Variants of a minibinder against nitrous-oxide reductase

The target is nitrous-oxide reductase from Betaproteobacteria.

Target sequence: MTTGATAAWTRRRWLKAALAAAAPAALGLGTYHAAAAPRQVVIKMTVKRFEFSKKVIVVKKGVPVVIEITSLDVPHGFAVPDFHARAEIVMPGKVAQVRFTPDKIGEFQYLCDIFCGEGHEKLEGRLIVRV

Starting binder sequence: GLDEPQDLSDSEMRSYGFPSLDENEEIFRNVEEFYENLPEMPEGLDRDTVLEGIREMRRELREHMRERRRRQQ

The predicted pose of the binder on its target:
């Protein structure tokens, strides 16, 4: 356990000097492509009282989904119950992430799972999972 | 009809991790404390505006909880 992930960004300046000597030989830049990330879908949205900026999301079975959501007004929840996915509290000024890989086809619901005022129960959207 | 997936029992809703009203109140209290103690607000946010919104939600939640208790009497 190197703790390198946490230490790397605080002490990166002097480590960069040590690595510069090796970088040109290691990269073979003519043949290297940025590897395609594992296929995943990143869906960005906002929420406010009382609507999500996306009311319908269409995704594919077996493809990892990352939802990045922030609030425009007050704290909200975000959950996809049928896939047991729940964001941390969606707070103004922060981006909450929720990750899941849909494993069944159909139409499902995402919703705000905390009380956010009168009208809270209408804050929902549709998740459509296809092949 | 009742073909709808929303026909879940309380225990099934708990299995999805939905907070109770008491847990919801505790969440809001913690969130309020977070913004009160945050050294600097994120870009574009005013501390007083965010805190007033949270405090309003807590008042609404407490009123909702009182209404629910009255219906149980």
């Amino acid at each position: 356990m190197t703790t390198g992930a946490t230490a790397a960004w605080t002490r990166r300046r002097w480590l960069k000097a040590a690595l510069a000597a090796a970088a040109p030989a290691a990269l073979g830049l003519g043949t290297y492509h940025a590897a395609a990330a594992p296929r995943q879908v990143v869906i960005k949205m906002t929420v406010k009282r009382f609507e999500f900026s996306k009311k319908v999301i269409v995704v594919k079975k077996g493809v990892p989904v990352v939802i990045e959501i922030t609030s425009l007004d007050v704290p909200h929840g975000f959950a996809v119950p049928d896939f047991h996915a729940r964001a941390e509290i969606v707070m103004p000024g922060k981006v909450a992430q929720v990750r899941f890989t849909p494993d069944k086809i159909g139409e499902f619901q995402y919703l705000c799972d905390i009380f956010c005022g009168e009208g809270h129960e209408k804050l929902e959207g549709r998740l459509i999972v296809r092949v | 009809g009742l073909d709808e997936p929303q026909d879940l029992s309380d225990s099934e809703m708990r299995s999805y991790g939905f907070p109770s009203l008491d847990e919801n109140e505790e969440i809001f209290r913690n969130v309020e404390e977070f913004y009160e103690n945050l050294p600097e607000m994120p870009e574009g946010l005013d501390r007083d505006t965010v805190l007033e919104g949270i405090r309003e939600m807590r008042r609404e939640l407490r009123e909702h909880m009182r209404e629910r208790r009255r219906r149980q009497q």

All structures and binding outcomes here are computed predictions, not measurements.

1. L2I+F34Y is made on the starting binder, the first parent sequence. Binder Leu2, in the N-terminal loop, has no steady contact, while Phe34 in helix 2 rests on target Met91 and Lys94. The variant is predicted to bind better and becomes the parent sequence. The pose shifts: Ile2 meets target Pro81 and hydrogen-bonds through its backbone to Gln109, while Tyr34 keeps only Met91. Anchoring the loop may help, but neither change is tested alone.

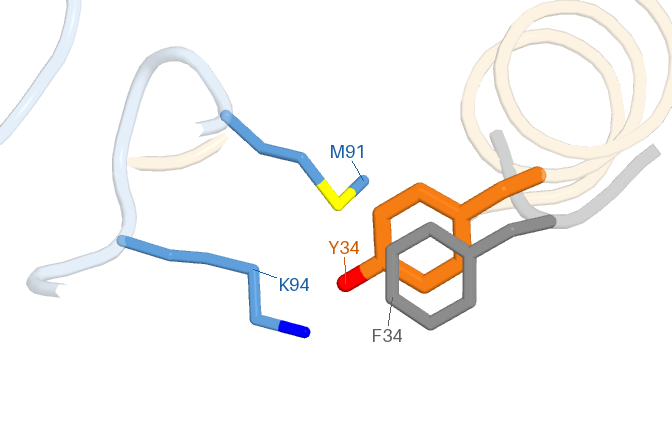
F34Y beside target Met91 and Lys94, with the old side chain gray, the new one orange and target residues blue. These views use one predicted model apiece and draw its polar contacts as dashes; a bond that most other predictions lack is treated as absent in the text.

2. Q6H+N24I replaces loop residue Gln6, which touches target Glu121 and hydrogen-bonds to its backbone, and Asn24 of helix 2, which touches target Ile114 and bonds to the Phe115 backbone. Predicted affinity falls. In a shifted pose, His6 has no steady partner and Ile24 keeps only Ile114. Binder Phe18 and Pro19 also lose contacts, so a wider loosening may be responsible.

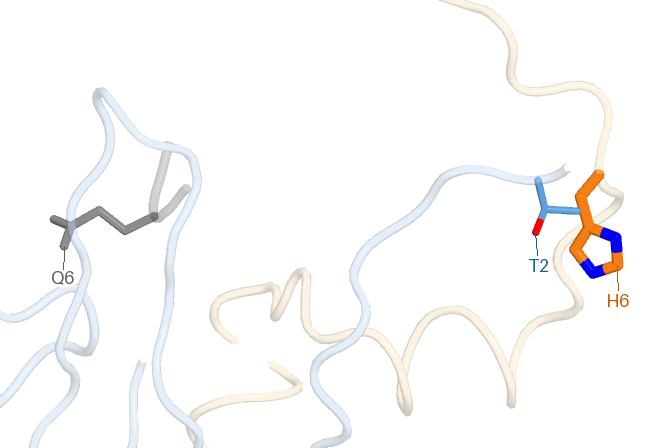
Q6H near target Thr2, with the old binder laid onto the new pose.

3. F18L+L21Y alters Phe18, a loop residue lying against target Pro81, Leu111 and Asp113, and Leu21 in helix 2, which grazes target Phe115. The variant is predicted to bind more weakly. It cannot be placed confidently on the target. Leucine may cover less surface than the aromatic ring, though the bulkier Tyr21 could also contribute.

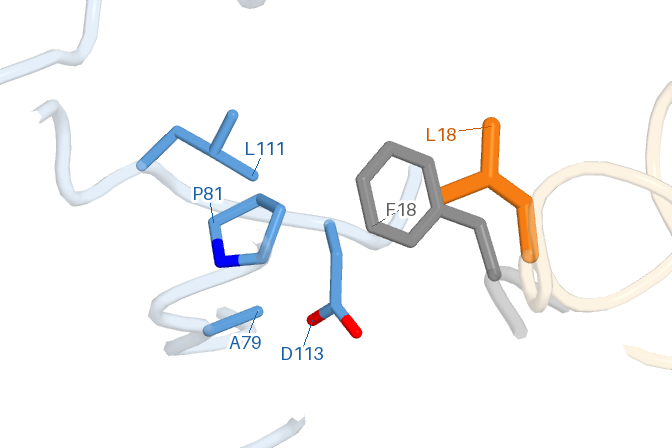
F18L with target Ala79, Pro81, Leu111 and Asp113.

4. M57P puts proline into helix 3, where methionine nestles against target Val74, Pro75 and Cys116. Predicted affinity falls steeply, and no reliable pose emerges. Proline lacks the backbone amide hydrogen that a helix needs, so it probably distorts the helix while also removing a long hydrophobic side chain.

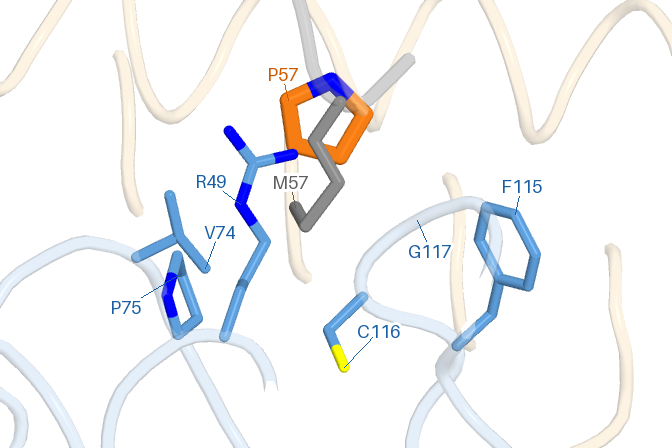
M57P with target Arg49, Val74, Pro75, Phe115, Cys116 and Gly117.

5. I2L+N24L changes binder Ile2, which contacts target Pro81 and Gln109, and Asn24, which contacts target Ile114 and the Phe115 backbone. The pair is predicted to be harmless but no better, and is not kept. Leu2 has no steady contact, Leu24 retains Ile114, and binder Val50 reaches target Pro92. The Asn24 hydrogen bond therefore seems dispensable in this combination.

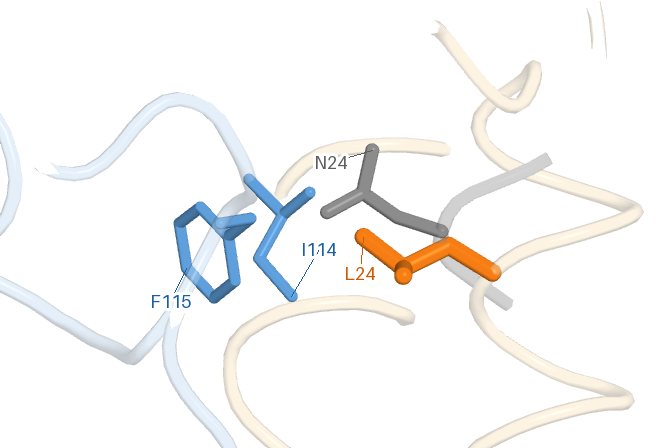
N24L beside target Ile114 and Phe115.

6. L45D replaces a leucine in the loop between helices 2 and 3 that leans on target Pro92. The variant is predicted to bind worse, and its placement is uncertain. Aspartate is charged and costly to remove from water, which likely makes it a poor partner for a nonpolar proline ring.

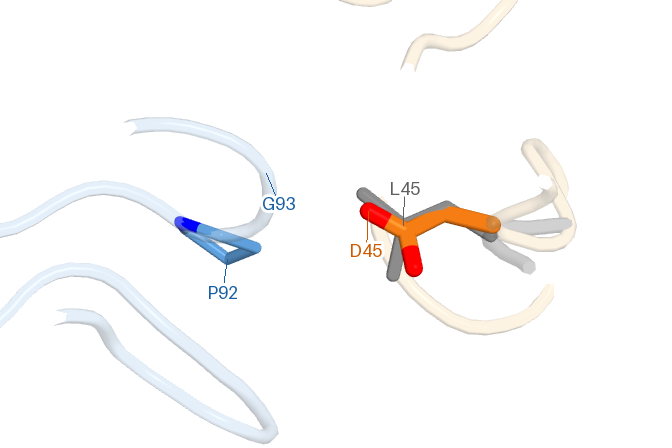
L45D near target Pro92 and Gly93, with the variant laid onto the earlier design's pose.

7. S11E changes a serine in helix 1 that has no steady target contact. Predicted affinity rises, and the change joins the parent sequence. Glu11 makes no steady contact either, so the interface does not explain the gain. One possibility is that glutamate, which favors helices more than serine does, steadies the binder's fold.

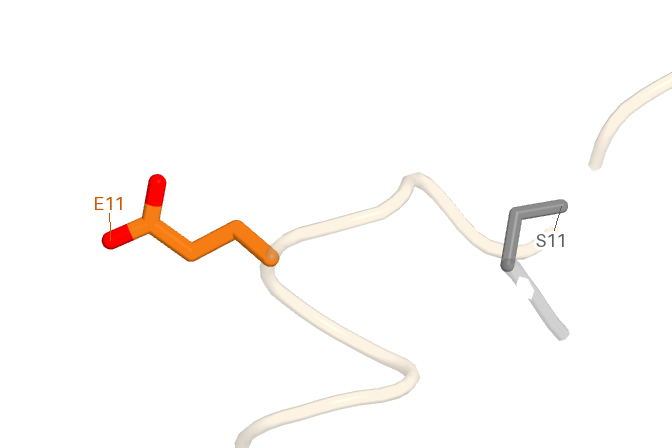
S11E, with the old binder laid onto the new pose and no target residue close enough to draw.

8. P19K replaces a loop proline that sits against target Arg86, Asp113 and Ile114. The change is predicted to be harmful. Lys19 keeps Ile114 and forms both a salt bridge and a backbone hydrogen bond with Asp113, but binder Tyr16 and Phe18 leave target Pro81. The rigid proline may hold its neighbors in place, a service that new polar bonds apparently cannot replace.

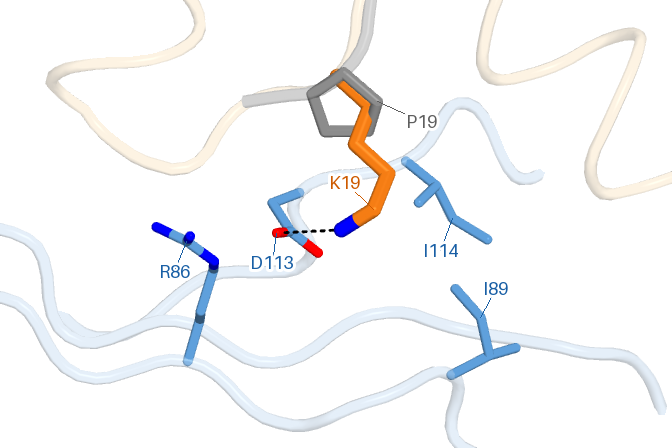
P19K with target Arg86, Ile89, Asp113 and Ile114.

9. P5V alters a proline in the N-terminal loop with no steady target partner. Predicted affinity is about the same, and the parent sequence keeps Pro5. Val5 touches target Leu111, and binder Ile2 picks up target Pro81. The extra packing may be offset by a more flexible loop.

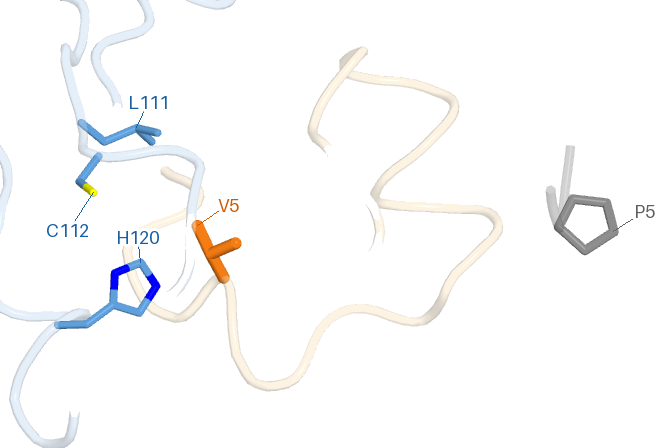
P5V with target Leu111, Cys112 and His120, the old binder laid onto the new pose.

10. Y34V+G53V changes Tyr34 in helix 2, which rests on target Met91, and Gly53 in helix 3, which only brushes target Val74. The variant is predicted to bind far more weakly. No dependable pose is available to show why. Valine may crowd the space that glycine leaves open, and its branched side chain is a less comfortable fit for helices.

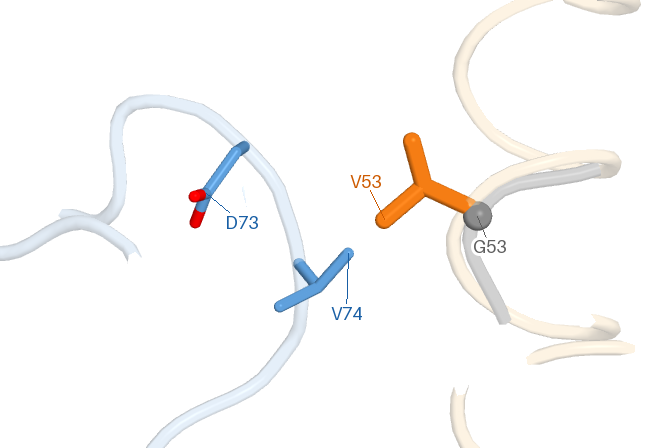
G53V near target Asp73 and Val74, with the variant laid onto the earlier design's pose.

11. E4N replaces a glutamate in the N-terminal loop that makes no lasting contact. The change is predicted to be helpful and enters the parent sequence. Asn4 just grazes target Glu121, while binder Gln6 gains target Phe115 and binder Phe18 gains target Ala79. Removing a negative charge near Glu121 may ease repulsion and let the loop settle.

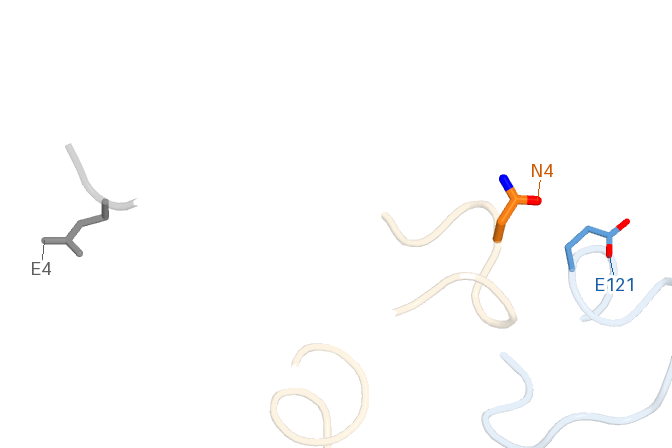
E4N near target Glu121, with the old binder laid onto the new pose.

12. I2P+E56Y alters Ile2, which now touches target Leu111 and bonds through its backbone to Gln109, and Glu56 in helix 3, which forms a salt bridge with target Arg49. Predicted affinity falls. Pro2 preserves the isoleucine's contacts, but Tyr56 scarcely reaches Arg49. The lost charge pair is a plausible cause, although binder Pro5, Tyr16 and Phe18 also lose contacts.

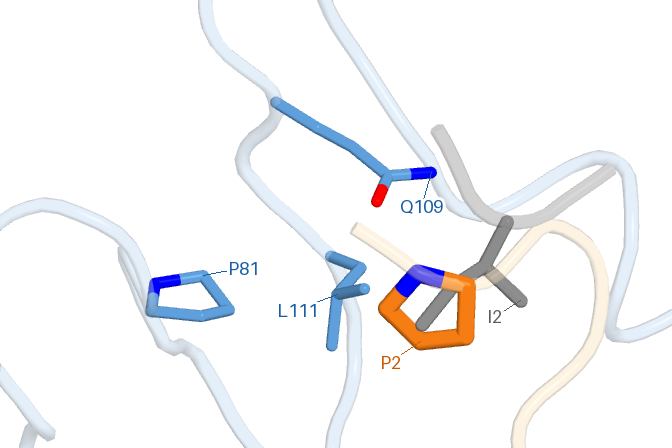
I2P with target Pro81, Gln109 and Leu111.

13. I2L+P42A changes binder Ile2, beside target Gln109 and Leu111, and loop residue Pro42, which lies on target Gly93. The variant is predicted to bind much worse. Leu2 keeps the Gln109 bond and trades Leu111 for Pro81, Ala42 has no steady contact, and binder Pro5 leaves target His120 and Glu121. Since I2L is tolerated in variant 5, suspicion falls on losing Pro42, though the sequence backgrounds differ.

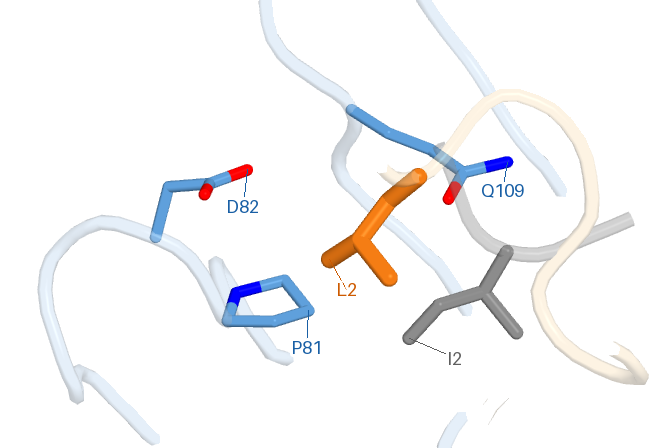
I2L with target Pro81, Asp82 and Gln109, the old binder laid onto the new pose.

14. E60P replaces a helix 3 glutamate that touches target Phe115 and Gly117 and hydrogen-bonds to the Glu118 backbone. The variant is predicted to bind more weakly. Pro60 retains only Phe115, and binder Met57 slips off target Pro75. Both the missing polar group and strain in the helix probably contribute.

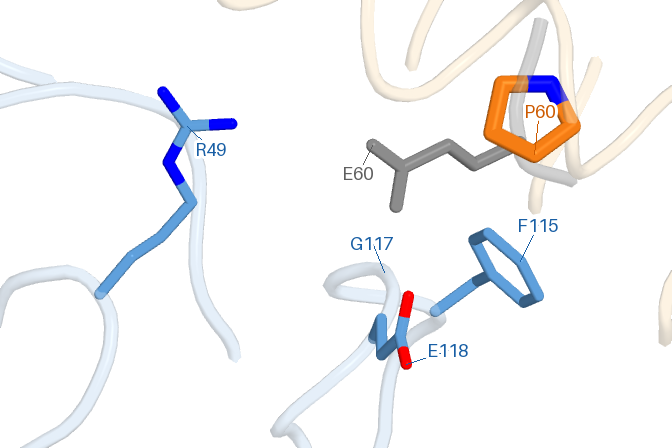
E60P with target Arg49, Phe115, Gly117 and Glu118.

15. Q6K+H64Y changes loop residue Gln6 and His64 of helix 3, both of which lie against target Phe115. Predicted affinity falls sharply. Tyr64 stays on Phe115, but Lys6 moves to target Glu121. Binder Pro5 loses target His120 and Glu121, and binder Glu56 loses its salt bridge to target Arg49. Lysine may pull the loop out of position, though its effect cannot be separated from the tyrosine's.

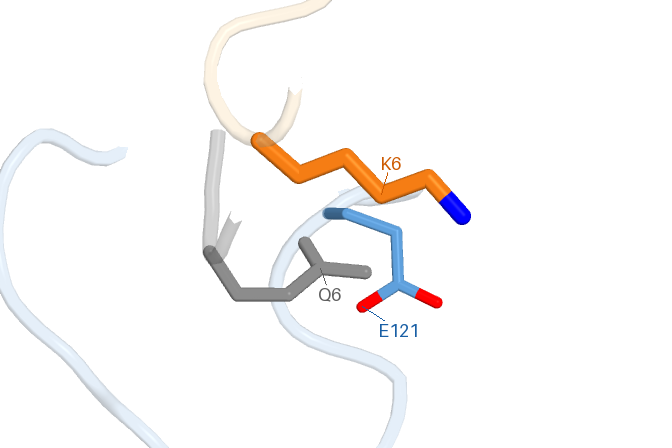
Q6K near target Glu121, with the old binder laid onto the new pose.

16. F18I replaces the loop phenylalanine that now spans target Ala79, Pro81, Leu111 and Asp113. The change is predicted to be harmful. Of these partners, Ile18 reaches only Asp113. In line with the leucine of variant 3, this suggests that hydrophobicity is not enough and that the site favors a broad ring.

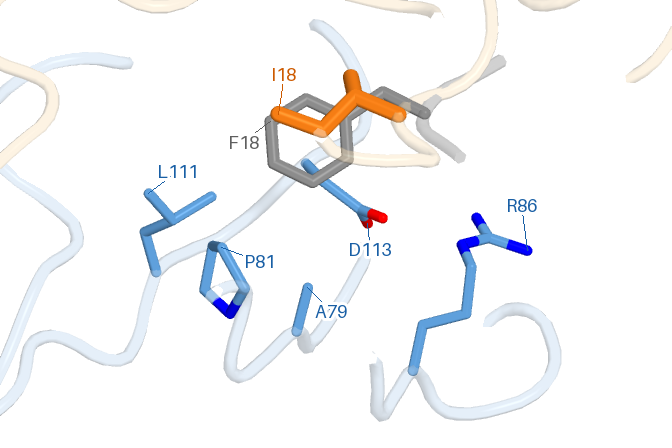
F18I with target Ala79, Pro81, Arg86, Leu111 and Asp113.

17. Q6R+M57F alters binder Gln6, on target Phe115, and Met57 of helix 3, on target Val74, Pro75 and Cys116. The variant is predicted to bind worse. Arg6 leaves Phe115 for target His120 and a salt bridge with Glu118, while Phe57 exchanges Pro75 for target Arg49. A rigid ring may fit less well than flexible methionine, or arginine may misplace the loop.

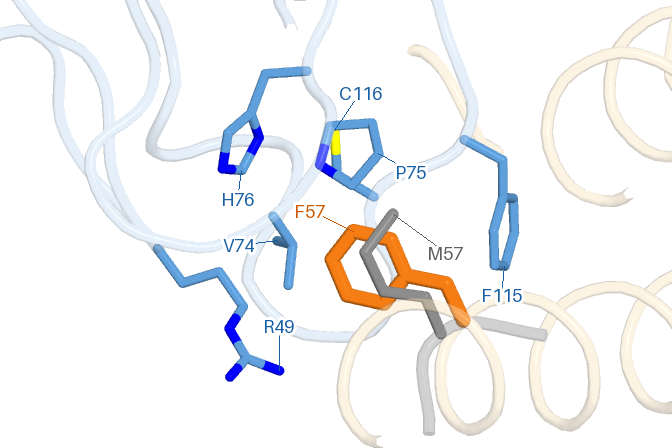
M57F with target Arg49, Val74, Pro75, His76, Phe115 and Cys116.

18. Y16W enlarges an aromatic residue in helix 1 that rests on target Pro81. Predicted affinity falls. Trp16 touches the same proline, so the contacts do not account for the difference. The larger ring may simply be a poorer match in shape.

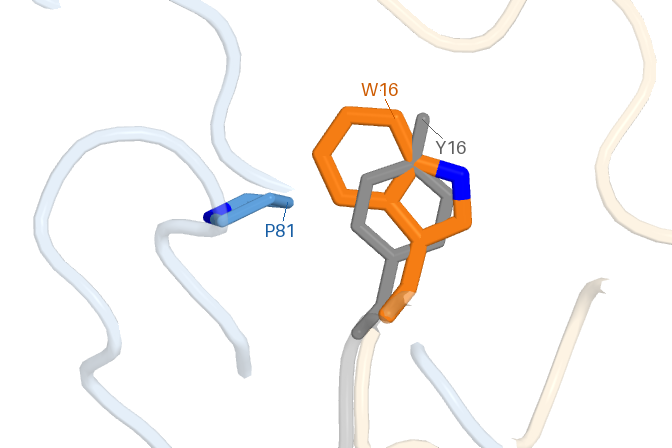
Y16W beside target Pro81.

19. Q6D+V31A changes binder Gln6, against target Phe115, and Val31 in helix 2, against target Pro75 and Met91. The variant is predicted to bind more tightly and becomes the parent sequence. Asp6 keeps Phe115 and hydrogen-bonds to target His120 and the Gly117 backbone. Ala31 retains Met91, while binder Phe28 gains Pro75 and binder Ile27 gains target Ile114. Aspartate may pin the loop while alanine lets helix 2 repack, but neither change can be credited alone.

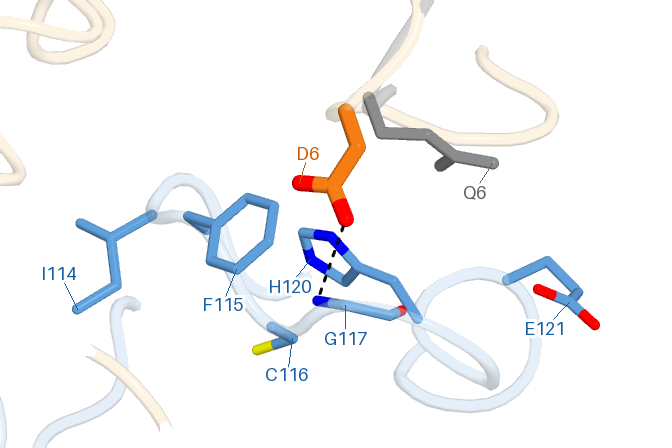
Q6D with target Ile114, Phe115, Cys116, Gly117, His120 and Glu121.

The best design overall is variant 19, which carries L2I+E4N+Q6D+S11E+V31A+F34Y. It is predicted to bind far better than the starting binder, and its interface is modelled with confidence.

Final binder sequence: GIDNPDDLSDEEMRSYGFPSLDENEEIFRNAEEYYENLPEMPEGLDRDTVLEGIREMRRELREHMRERRRRQQ

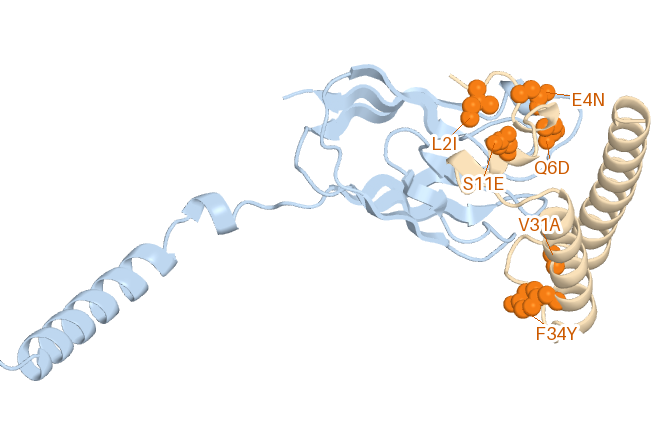
The whole final complex, with the target pale blue, the binder pale orange and side chains that differ from the start as orange spheres.

The predictions favor a binder that covers this target's exposed nonpolar residues with side chains of the right shape. Single changes support keeping binder Phe18 across target Ala79, Pro81, Leu111 and Asp113, with Tyr16 on Pro81 and rigid Pro19 on Arg86, Asp113 and Ile114. They also support hydrophobic Leu45 on target Pro92. In helix 3, the favored residues are Met57 on target Val74 and Cys116, and Glu60 by target Arg49, although their only isolated replacements are prolines. Binder Leu61 and His64 help enclose target Phe115, while Asn24, Ile27 and Phe28 surround target Ile114, and Tyr35 covers target Met91 and Pro92.

Paired changes give less certain support for a short hydrogen-bond acceptor, aspartate, at binder position 6, small residues at 31 and 53, and Ile2, Tyr34, Pro42 and Glu56. Neutral Asn4 and helix-friendly Glu11 each raise predicted affinity with little or no direct contact.

The predictions disfavor proline in helix 3, aspartate at binder position 45, aliphatic residues at 18 and tryptophan at 16. Variants with histidine, lysine or arginine at 6 also fare worse, always alongside another change. A new salt bridge is no assurance of better predicted binding when existing packing is lost with it.